# Fitting a nanobody to dihydrofolate reductase

How does a binder hold a surface that mixes greasy side chains with charges of both signs? This site on bacterial dihydrofolate reductase sets leucines, an isoleucine and a phenylalanine among lysines and acidic loops. Covering nonpolar surface is generally favorable, but stripping water from a nearby charge is costly unless it finds a partner.

Target sequence: MTQPRITLIAAVSENGVIGRDLDMPWKLSTDLKRFKALTMGKPMIMGRKTFESIGKPLPGRETIVLTRDGAFSAEGVHVAHTWEEAVAKGEELAGKAGADAVAVAGGAEIYALALPHVQTLFLTQVHTALEGDAVFPSFDRSQFREVKREDHPQGPDDEHPFTFIDLERRR

Starting nanobody, 117 residues: QVQLQESGGGLVQAGGSLRLSCAASGSISIFNILGWYRQAPGKQRELVAVIIGGRIRYADSVKGRFTISRDNAKNTVYLQMDSLRPEDTAVYYCNARRPLDPDDDYWGQGTQVTVSS

A model of the two together, with the target as the first chain:
């Protein structure tokens, strides 16, 4: 029985901004297509505010909402109240789906909880500085090696140029 | 699937006003992001104005002159354009989308705005 990896997907501006709850400070259609490709068929862990900004479970991906609110519920999602509960549910769902990963999608608090446990970070460096109150948590980057870098000029449906950066945790 | 149709474009003299409308074939209340973009000949499409949740963002070039609004009961997004300038000449596109879902990202066909000096 192969235990699934924990992956993390985030887009981060030059000054560390990842957005605000319902605010997406940029539109990067190329990055959204990559997000879908990286998460399709995999369970996803996200915070309540991130889920509420989407407004529904994303098709083709089981949703686990990690929240301290014991009364929170929503149709079509799994609710967890600790990181350990979220991971256990994610591993169960991944096993049922034959998925090799459980994906973590924001926000900042959820990223901070996940970072000590993730094997792979799929980062999009957005080449602009933007106003925002949600920032990506600091982490010890020396624990990871860069395994892929792909520079993208601003495309016709992208508001900014960006770089995809894949980091793998060192053994 | 939602269809978006822009209207209200046309020819206007500099200093004039236009109001663009974007009618949706379904409810717009389900979209967290509603916006107007424009594309001048030979240029990339650029943001004009966007409603994201409860916040509004404008391009610097239109701040103070343009106002975005929505009417959920009519499933319509508006762009009021005042103090128009020749550099506002472009095709204006309406966009409605949800965060993190590229399949819920809808565009209209565009409406031409031409500002003469």

All structures and outcomes here are computed, not measured by experiment. Numbering runs sequentially along each chain and follows no antibody scheme. Target residues are labeled as such, and all others belong to the nanobody.

The nanobody's third binding loop, CDR3, lies across the nonpolar patch and meets three lysines, while CDR2 and the framework face the acidic loops. Each mutant is built on the running best, initially the starting design, and compared with it.

## CDR3 and the nonpolar patch

Should R97W/D104S be adopted, the target is predicted to be held far more weakly. Beforehand, R97 rests against target K27 and D104 forms a salt bridge with target K56. Serine cannot supply that charge, and tryptophan is a bulky substitute for flexible arginine. Either may matter, but the mutant cannot be placed reliably on the target, so its contacts are unknown.

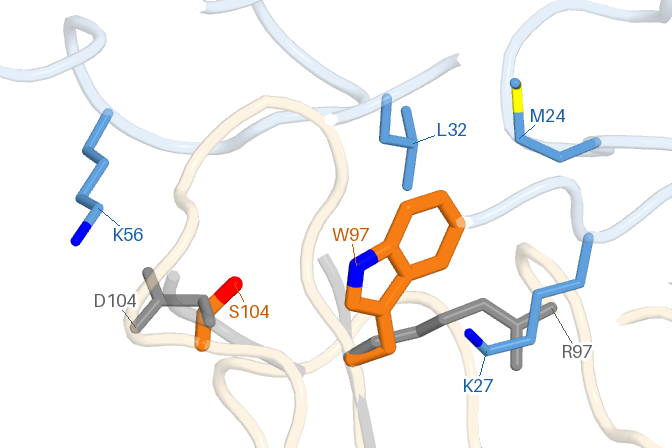
R97W/D104S is overlaid on the earlier pose near target M24, K27, L32 and K56, with old side chains gray, new ones orange and target residues blue. These views use one predicted model apiece and draw its polar contacts as dashes; the text counts only contacts that most of the models share.

The computed outcome of P99W/L100Y/D105W is a greatly destabilized complex. In the starting design, P99 touches target S53, L100 nestles against target F35 and I54, and D105 pairs with target K27. No dependable binding geometry emerges, perhaps because three aromatic rings crowd the loop while a salt bridge disappears.

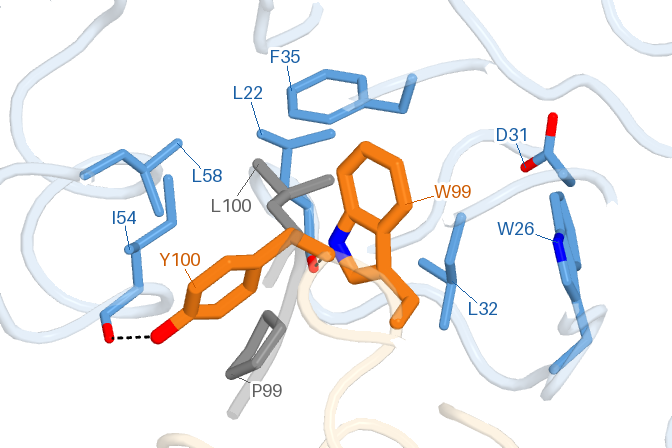
P99W and L100Y are shown with target W26, L32, F35, I54 and L58.

For L100F/D101A, the predicted binding outcome against the running best is a large loss. Phenylalanine keeps position 100 nonpolar but changes its shape, and alanine shortens the side chain that lies against target L58. The mutant's placement is uncertain, and neither replacement can be blamed alone.

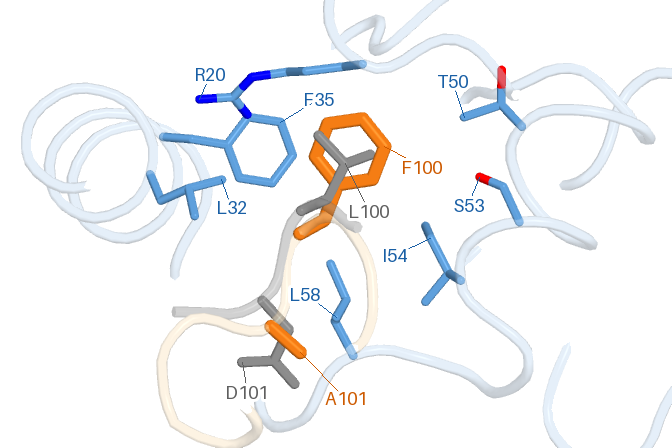
L100F/D101A is shown with target L32, F35, I54 and L58.

## The charged rim and the flanking loops

Should F31Y/D104E be adopted, the model expects the target to be held more tightly. Position 31, in CDR1, makes no consistent contact with either ring. E104 keeps the salt bridge to target K56, and P99 gains a contact with target I54. Glutamate's extra methylene may let the loop settle while preserving the charge pair, although the tyrosine could also contribute. This mutant becomes the running best.

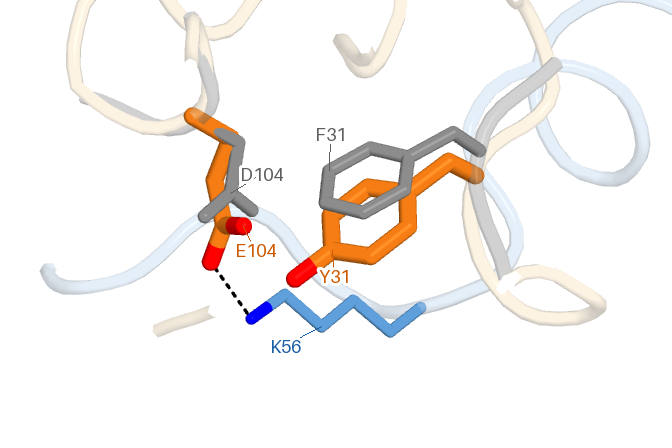
F31Y/D104E is shown with target K56.

N95L/R97L/D103F is predicted to destabilize the complex severely. N95 only grazes target K27, R97 leans on that lysine, and D103 forms a salt bridge with target K36. The mutant has no trustworthy pose, and one plausible reading is that three greasy side chains suit this charged rim poorly.

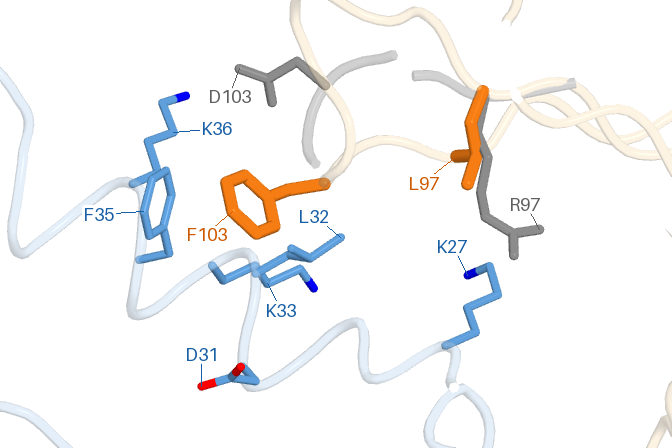
R97L and D103F are overlaid on the earlier pose near target K27, L32, K33 and K36.

The modelled result for I52R/E104D is a large loss. Where I52 simply touches target D23, R52 forms a salt bridge with it, contacts target M24 and hydrogen-bonds to that residue's backbone. Meanwhile, D104 loses hold of target K56, though aspartate reaches it in the starting design. The loop may have shifted, and new contacts in one place evidently need not improve the whole.

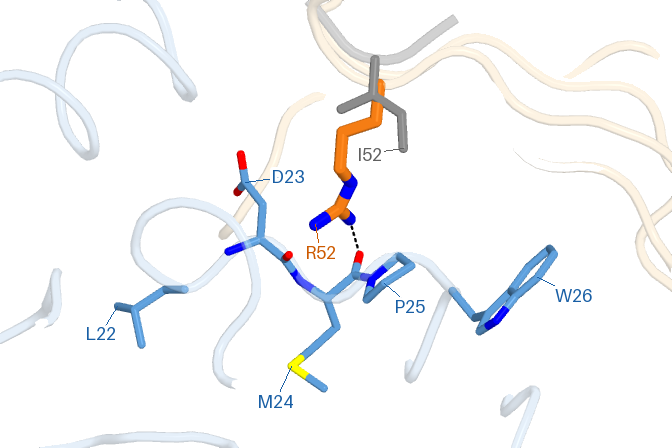
I52R is shown with target L22, D23, M24, P25 and W26.

With I52V/R97K/L100T, the target is expected to be held much more weakly. Valine trims the side chain beside target D23, and lysine keeps the positive charge beside target K27. Threonine, the least conservative replacement, brings a hydroxyl to target F35 and I54. That could be costly, but the docking is too uncertain to confirm it.

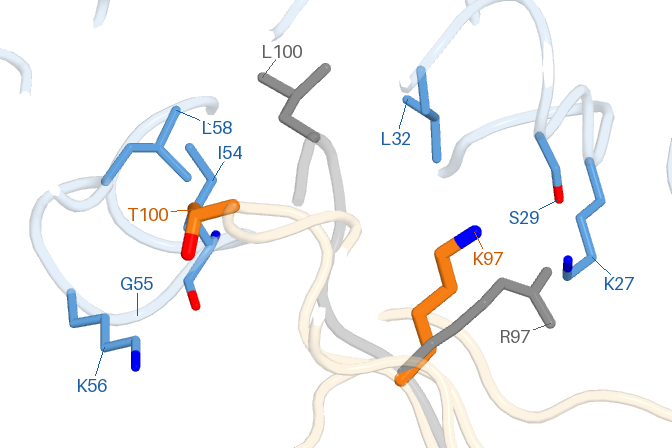
R97K and L100T are overlaid on the earlier pose near target K27, L32, I54 and L58.

## The middle of CDR3 and the neighboring CDR2

The predicted outcome of R57T/P99A/D101G is a much less stable complex. In the running best, R57 lies against target P25, P99 against target S53 and I54, and D101 against target L58. All three shrink, and no convincing pose remains. Removing proline and adding glycine also frees the backbone, which may make the bound shape harder to hold.

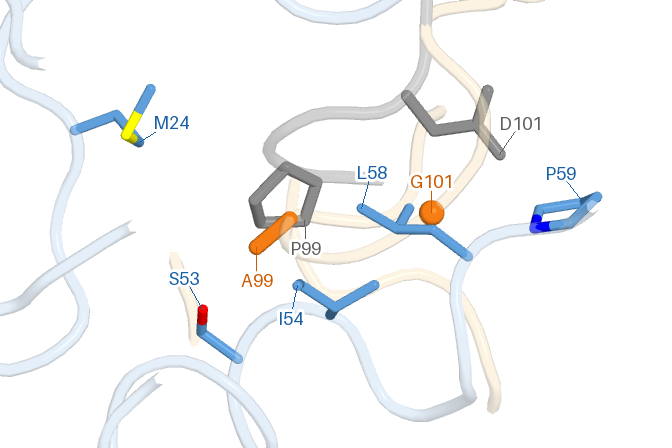
P99A and D101G are overlaid on the earlier pose near target S53, I54, L58 and P59.

Against the running best, R98T/D101F is a large predicted loss. R98 hydrogen-bonds to the backbone of target I54 but sits close to the like charge of target K56. Threonine removes that charge yet may be too short for the bond, while phenylalanine adds bulk where D101 meets target L58. Without a reliable structure, both explanations remain conjecture.

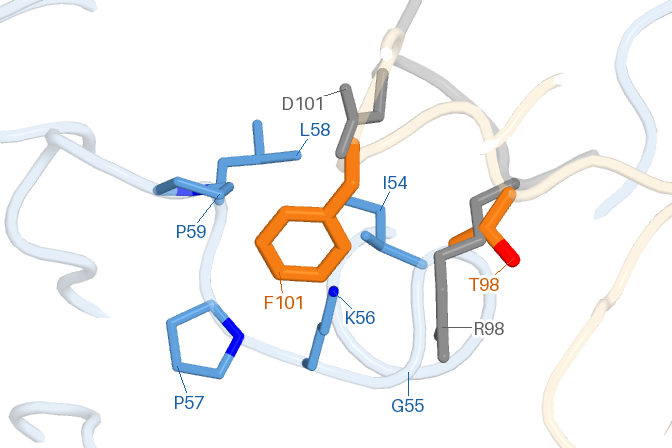
R98T/D101F is overlaid on the earlier pose near target I54, G55, K56 and L58.

Should R55Q/D103E be adopted, the predicted grip on the target weakens, though not drastically. R55 forms a salt bridge with target D133 in the running best, whereas neutral Q55 merely brushes target D23. E103 still pairs with target K36. Elsewhere, Q44 gains a hydrogen bond to target Q154, and D101 a salt bridge to target K56, which E104 also now lies against. However, I52 leaves target D23 and P102 leaves target K33. The lost arginine charge is a plausible cause, but it is not tested alone.

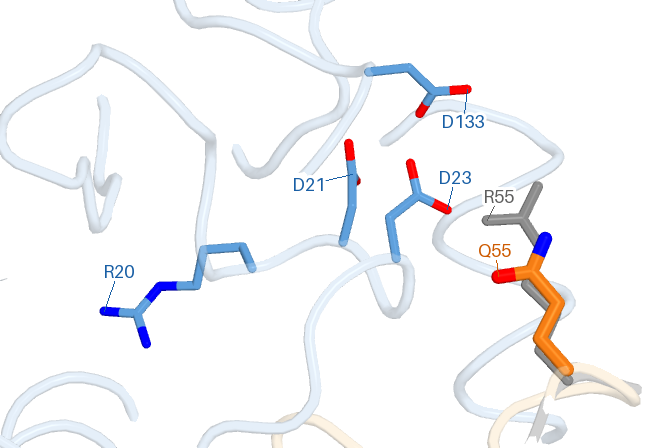
R55Q is shown with target R20, D21, D23 and D133.

## The helix face and the tip of CDR3

I52L/P102S is computed to destabilize the complex greatly. Leucine rearranges the branching beside target D23, while serine removes a ring that fits against target L32, K33 and K36 along a helix. Lysine stems are hydrocarbon, so this surface is greasier than its charges suggest. Serine may cover it poorly, though no clear pose is available to check.

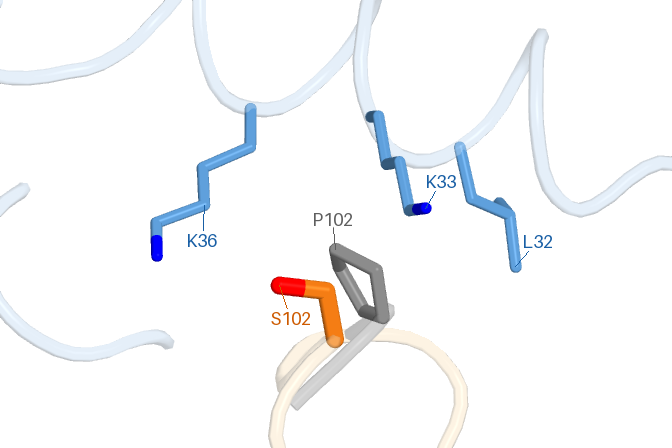
P102S is overlaid on the earlier pose near target L32, K33 and K36.

The binding prediction for R97W/L100F is a large loss. Aromatic rings replace the arginine beside target K27 and the leucine beside target F35 and I54, and the model finds no settled arrangement. Both replacements have now fared badly in two combinations, suggesting that added bulk is unhelpful here without proving either responsible.

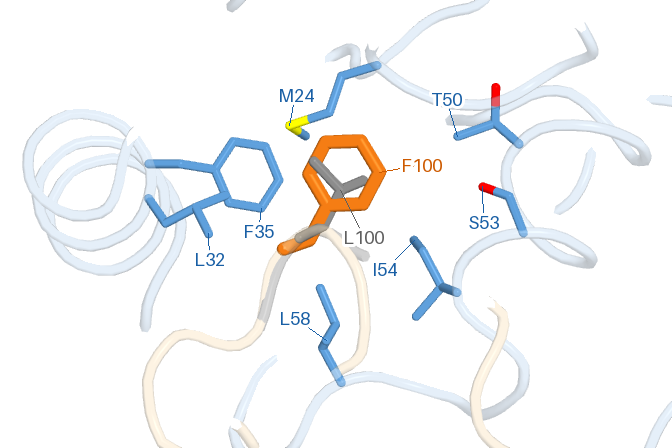
L100F is shown with target M24, L32, F35, I54 and L58.

Should R57S/D101Y/D103E be adopted, the target is predicted to be held far less tightly. Serine shortens the side chain touching target P25, and tyrosine enlarges the one touching target L58. This mutant's contacts cannot be established. Since E103 can pair with target K36, as seen earlier, suspicion leans toward the other two replacements.

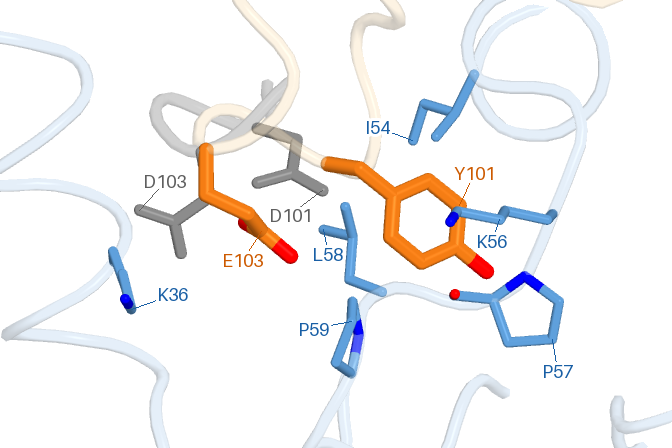
D101Y and D103E are overlaid on the earlier pose near target K36, K56, L58 and P59.

The expected outcome of I52R/P99L/E104D is a strongly destabilized complex. It adds to the earlier I52R/E104D pair a replacement of the proline touching target S53 and I54. The pair alone still yields a definite pose and this mutant does not, hinting that P99 helps organize the loop.

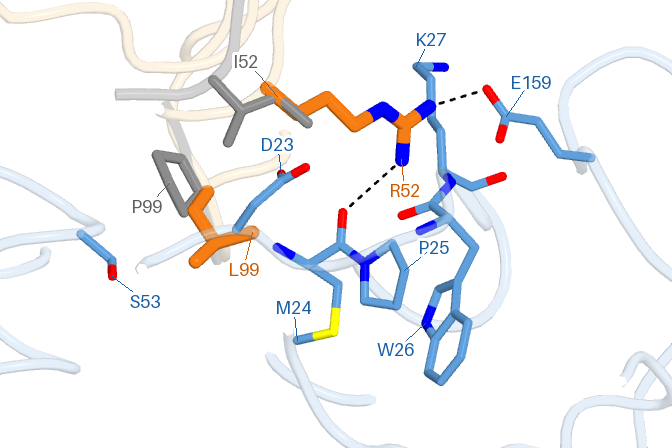
I52R and P99L are shown with target D23, M24, P25, K27 and S53.

Compared with the running best, P102E/D103G is computed to be a large loss. Moving the acid one position might seem harmless beside target K33 and K36. Yet it removes both the proline against target L32 and the aspartate already paired with target K36. The resulting pose is unreliable, possibly because the turn loses its shape.

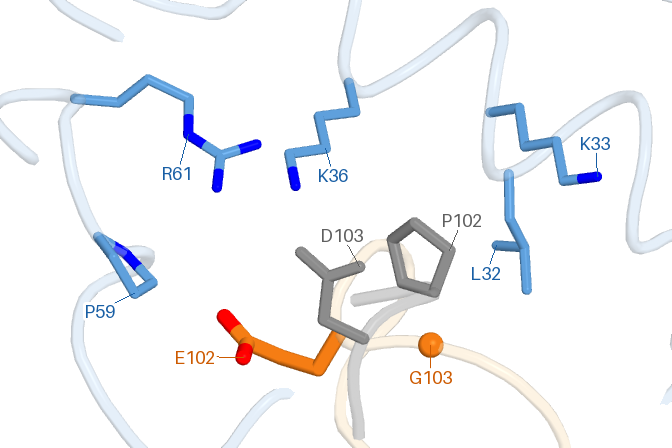
P102E/D103G is overlaid on the earlier pose near target L32, K33 and K36.

## The lysines and the loop around target I54

With L100T/E104S/D105Y, the modelled hold on the target is far weaker. The replacements remove the acids paired with target K56 and K27 and put a smaller, polar residue at the patch formed by target F35 and I54. No credible docking results, and the three effects cannot be separated.

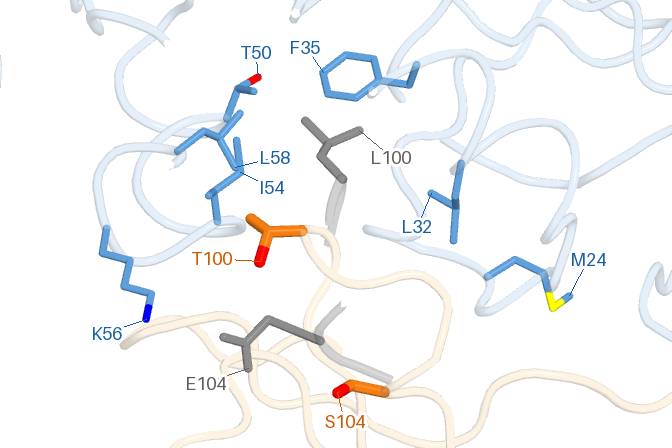
L100T and E104S are shown with target F35, I54, K56 and L58.

P102V/D105Y is predicted to leave the complex much less stable. V102 retains proline's contacts with target L32, K33 and K36. Y105 lies against target K27 and L32 but cannot keep aspartate's salt bridge to that lysine, and E104 also loses its bridge to target K56. The added nonpolar contact apparently fails to make up for the lost charge pairs.

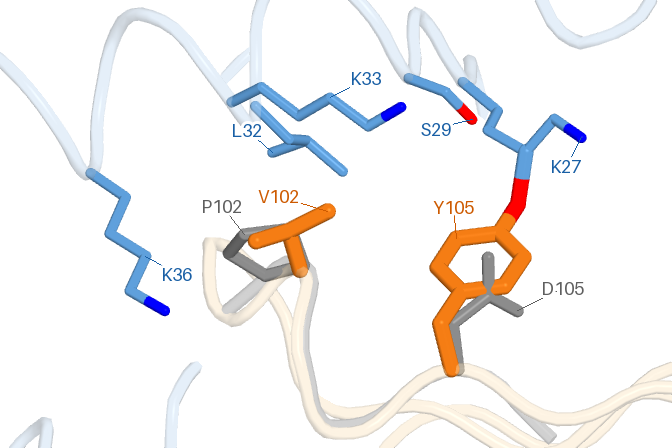
P102V/D105Y is shown with target K27, S29, L32, K33 and K36.

For I30S/I52D/R98H, the predicted binding outcome against the running best is a gain. Position 30 has no persistent contact before or after. H98 keeps the hydrogen bond to the backbone of target I54 and now rests against that residue. Being mostly neutral, histidine probably eases the repulsion arginine faces from target K56. Y31 now meets target I54, G55 and K56, while N32 and P99 lose contact with target S53, and D101 with target L58.

D52 touches target D23 and M24 and hydrogen-bonds to the latter's backbone, despite the like charge of target D23. R52 makes that bond too, in a mutant that fares badly, so the bond alone cannot explain the result. No single replacement can take the credit, and all three are carried forward.

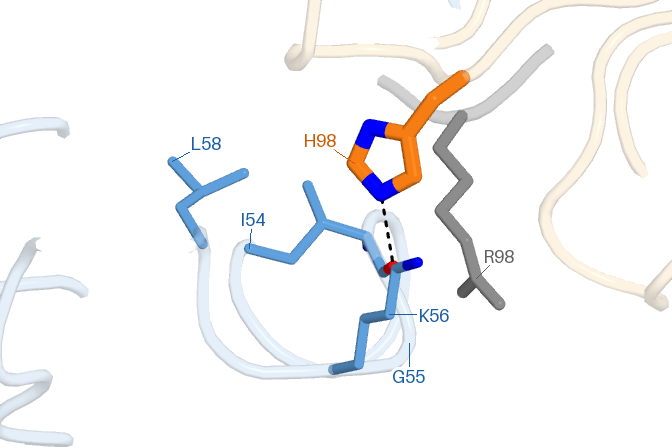
R98H is shown with target I54, G55, K56 and L58.

## The whole interface

The best design overall carries I30S/F31Y/I52D/R98H/D104E. It is predicted to bind far better than the starting design, and its interface is modelled with confidence.

Final nanobody: QVQLQESGGGLVQAGGSLRLSCAASGSISSYNILGWYRQAPGKQRELVAVIDGGRIRYADSVKGRFTISRDNAKNTVYLQMDSLRPEDTAVYYCNARHPLDPDEDYWGQGTQVTVSS

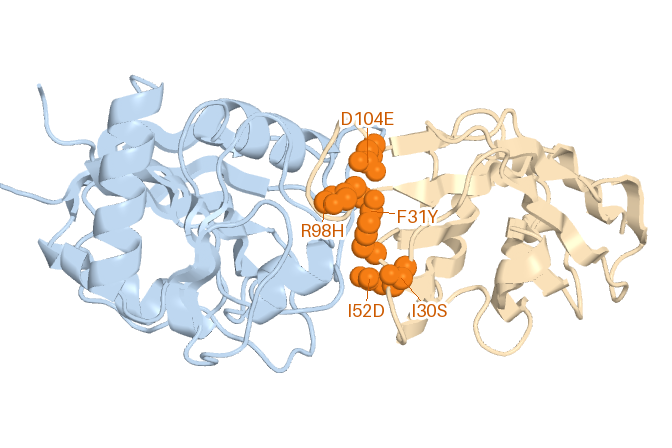
The final complex shows the target in pale blue, the nanobody in pale orange and the side chains that differ from the start as orange spheres.

Because every mutant combines replacements, the preferences at individual positions are inferences. At the center, the predictions favor a compact, nonpolar CDR3: P99 against target I54, L100 against target F35, I54 and L58, and P102 along the helix. Around it they favor acids, with D103, E104 and D105 pairing with target K36, K56 and K27 respectively.

Beside target I54 and K56, the favored design has largely uncharged rings that can hydrogen-bond, H98 and Y31. Aspartate at 52 is tolerated next to target M24. Toward the acidic loops, it keeps R55 against target D23, and R45 and R57 paired with target D157 and E159. Y37 and Q44 add hydrogen bonds to target E159 and Q154.

The predictions disfavor combinations that put large aromatic rings at 97 or 99 to 101, make position 100 polar, replace the CDR3 prolines or remove the acids facing the target's lysines.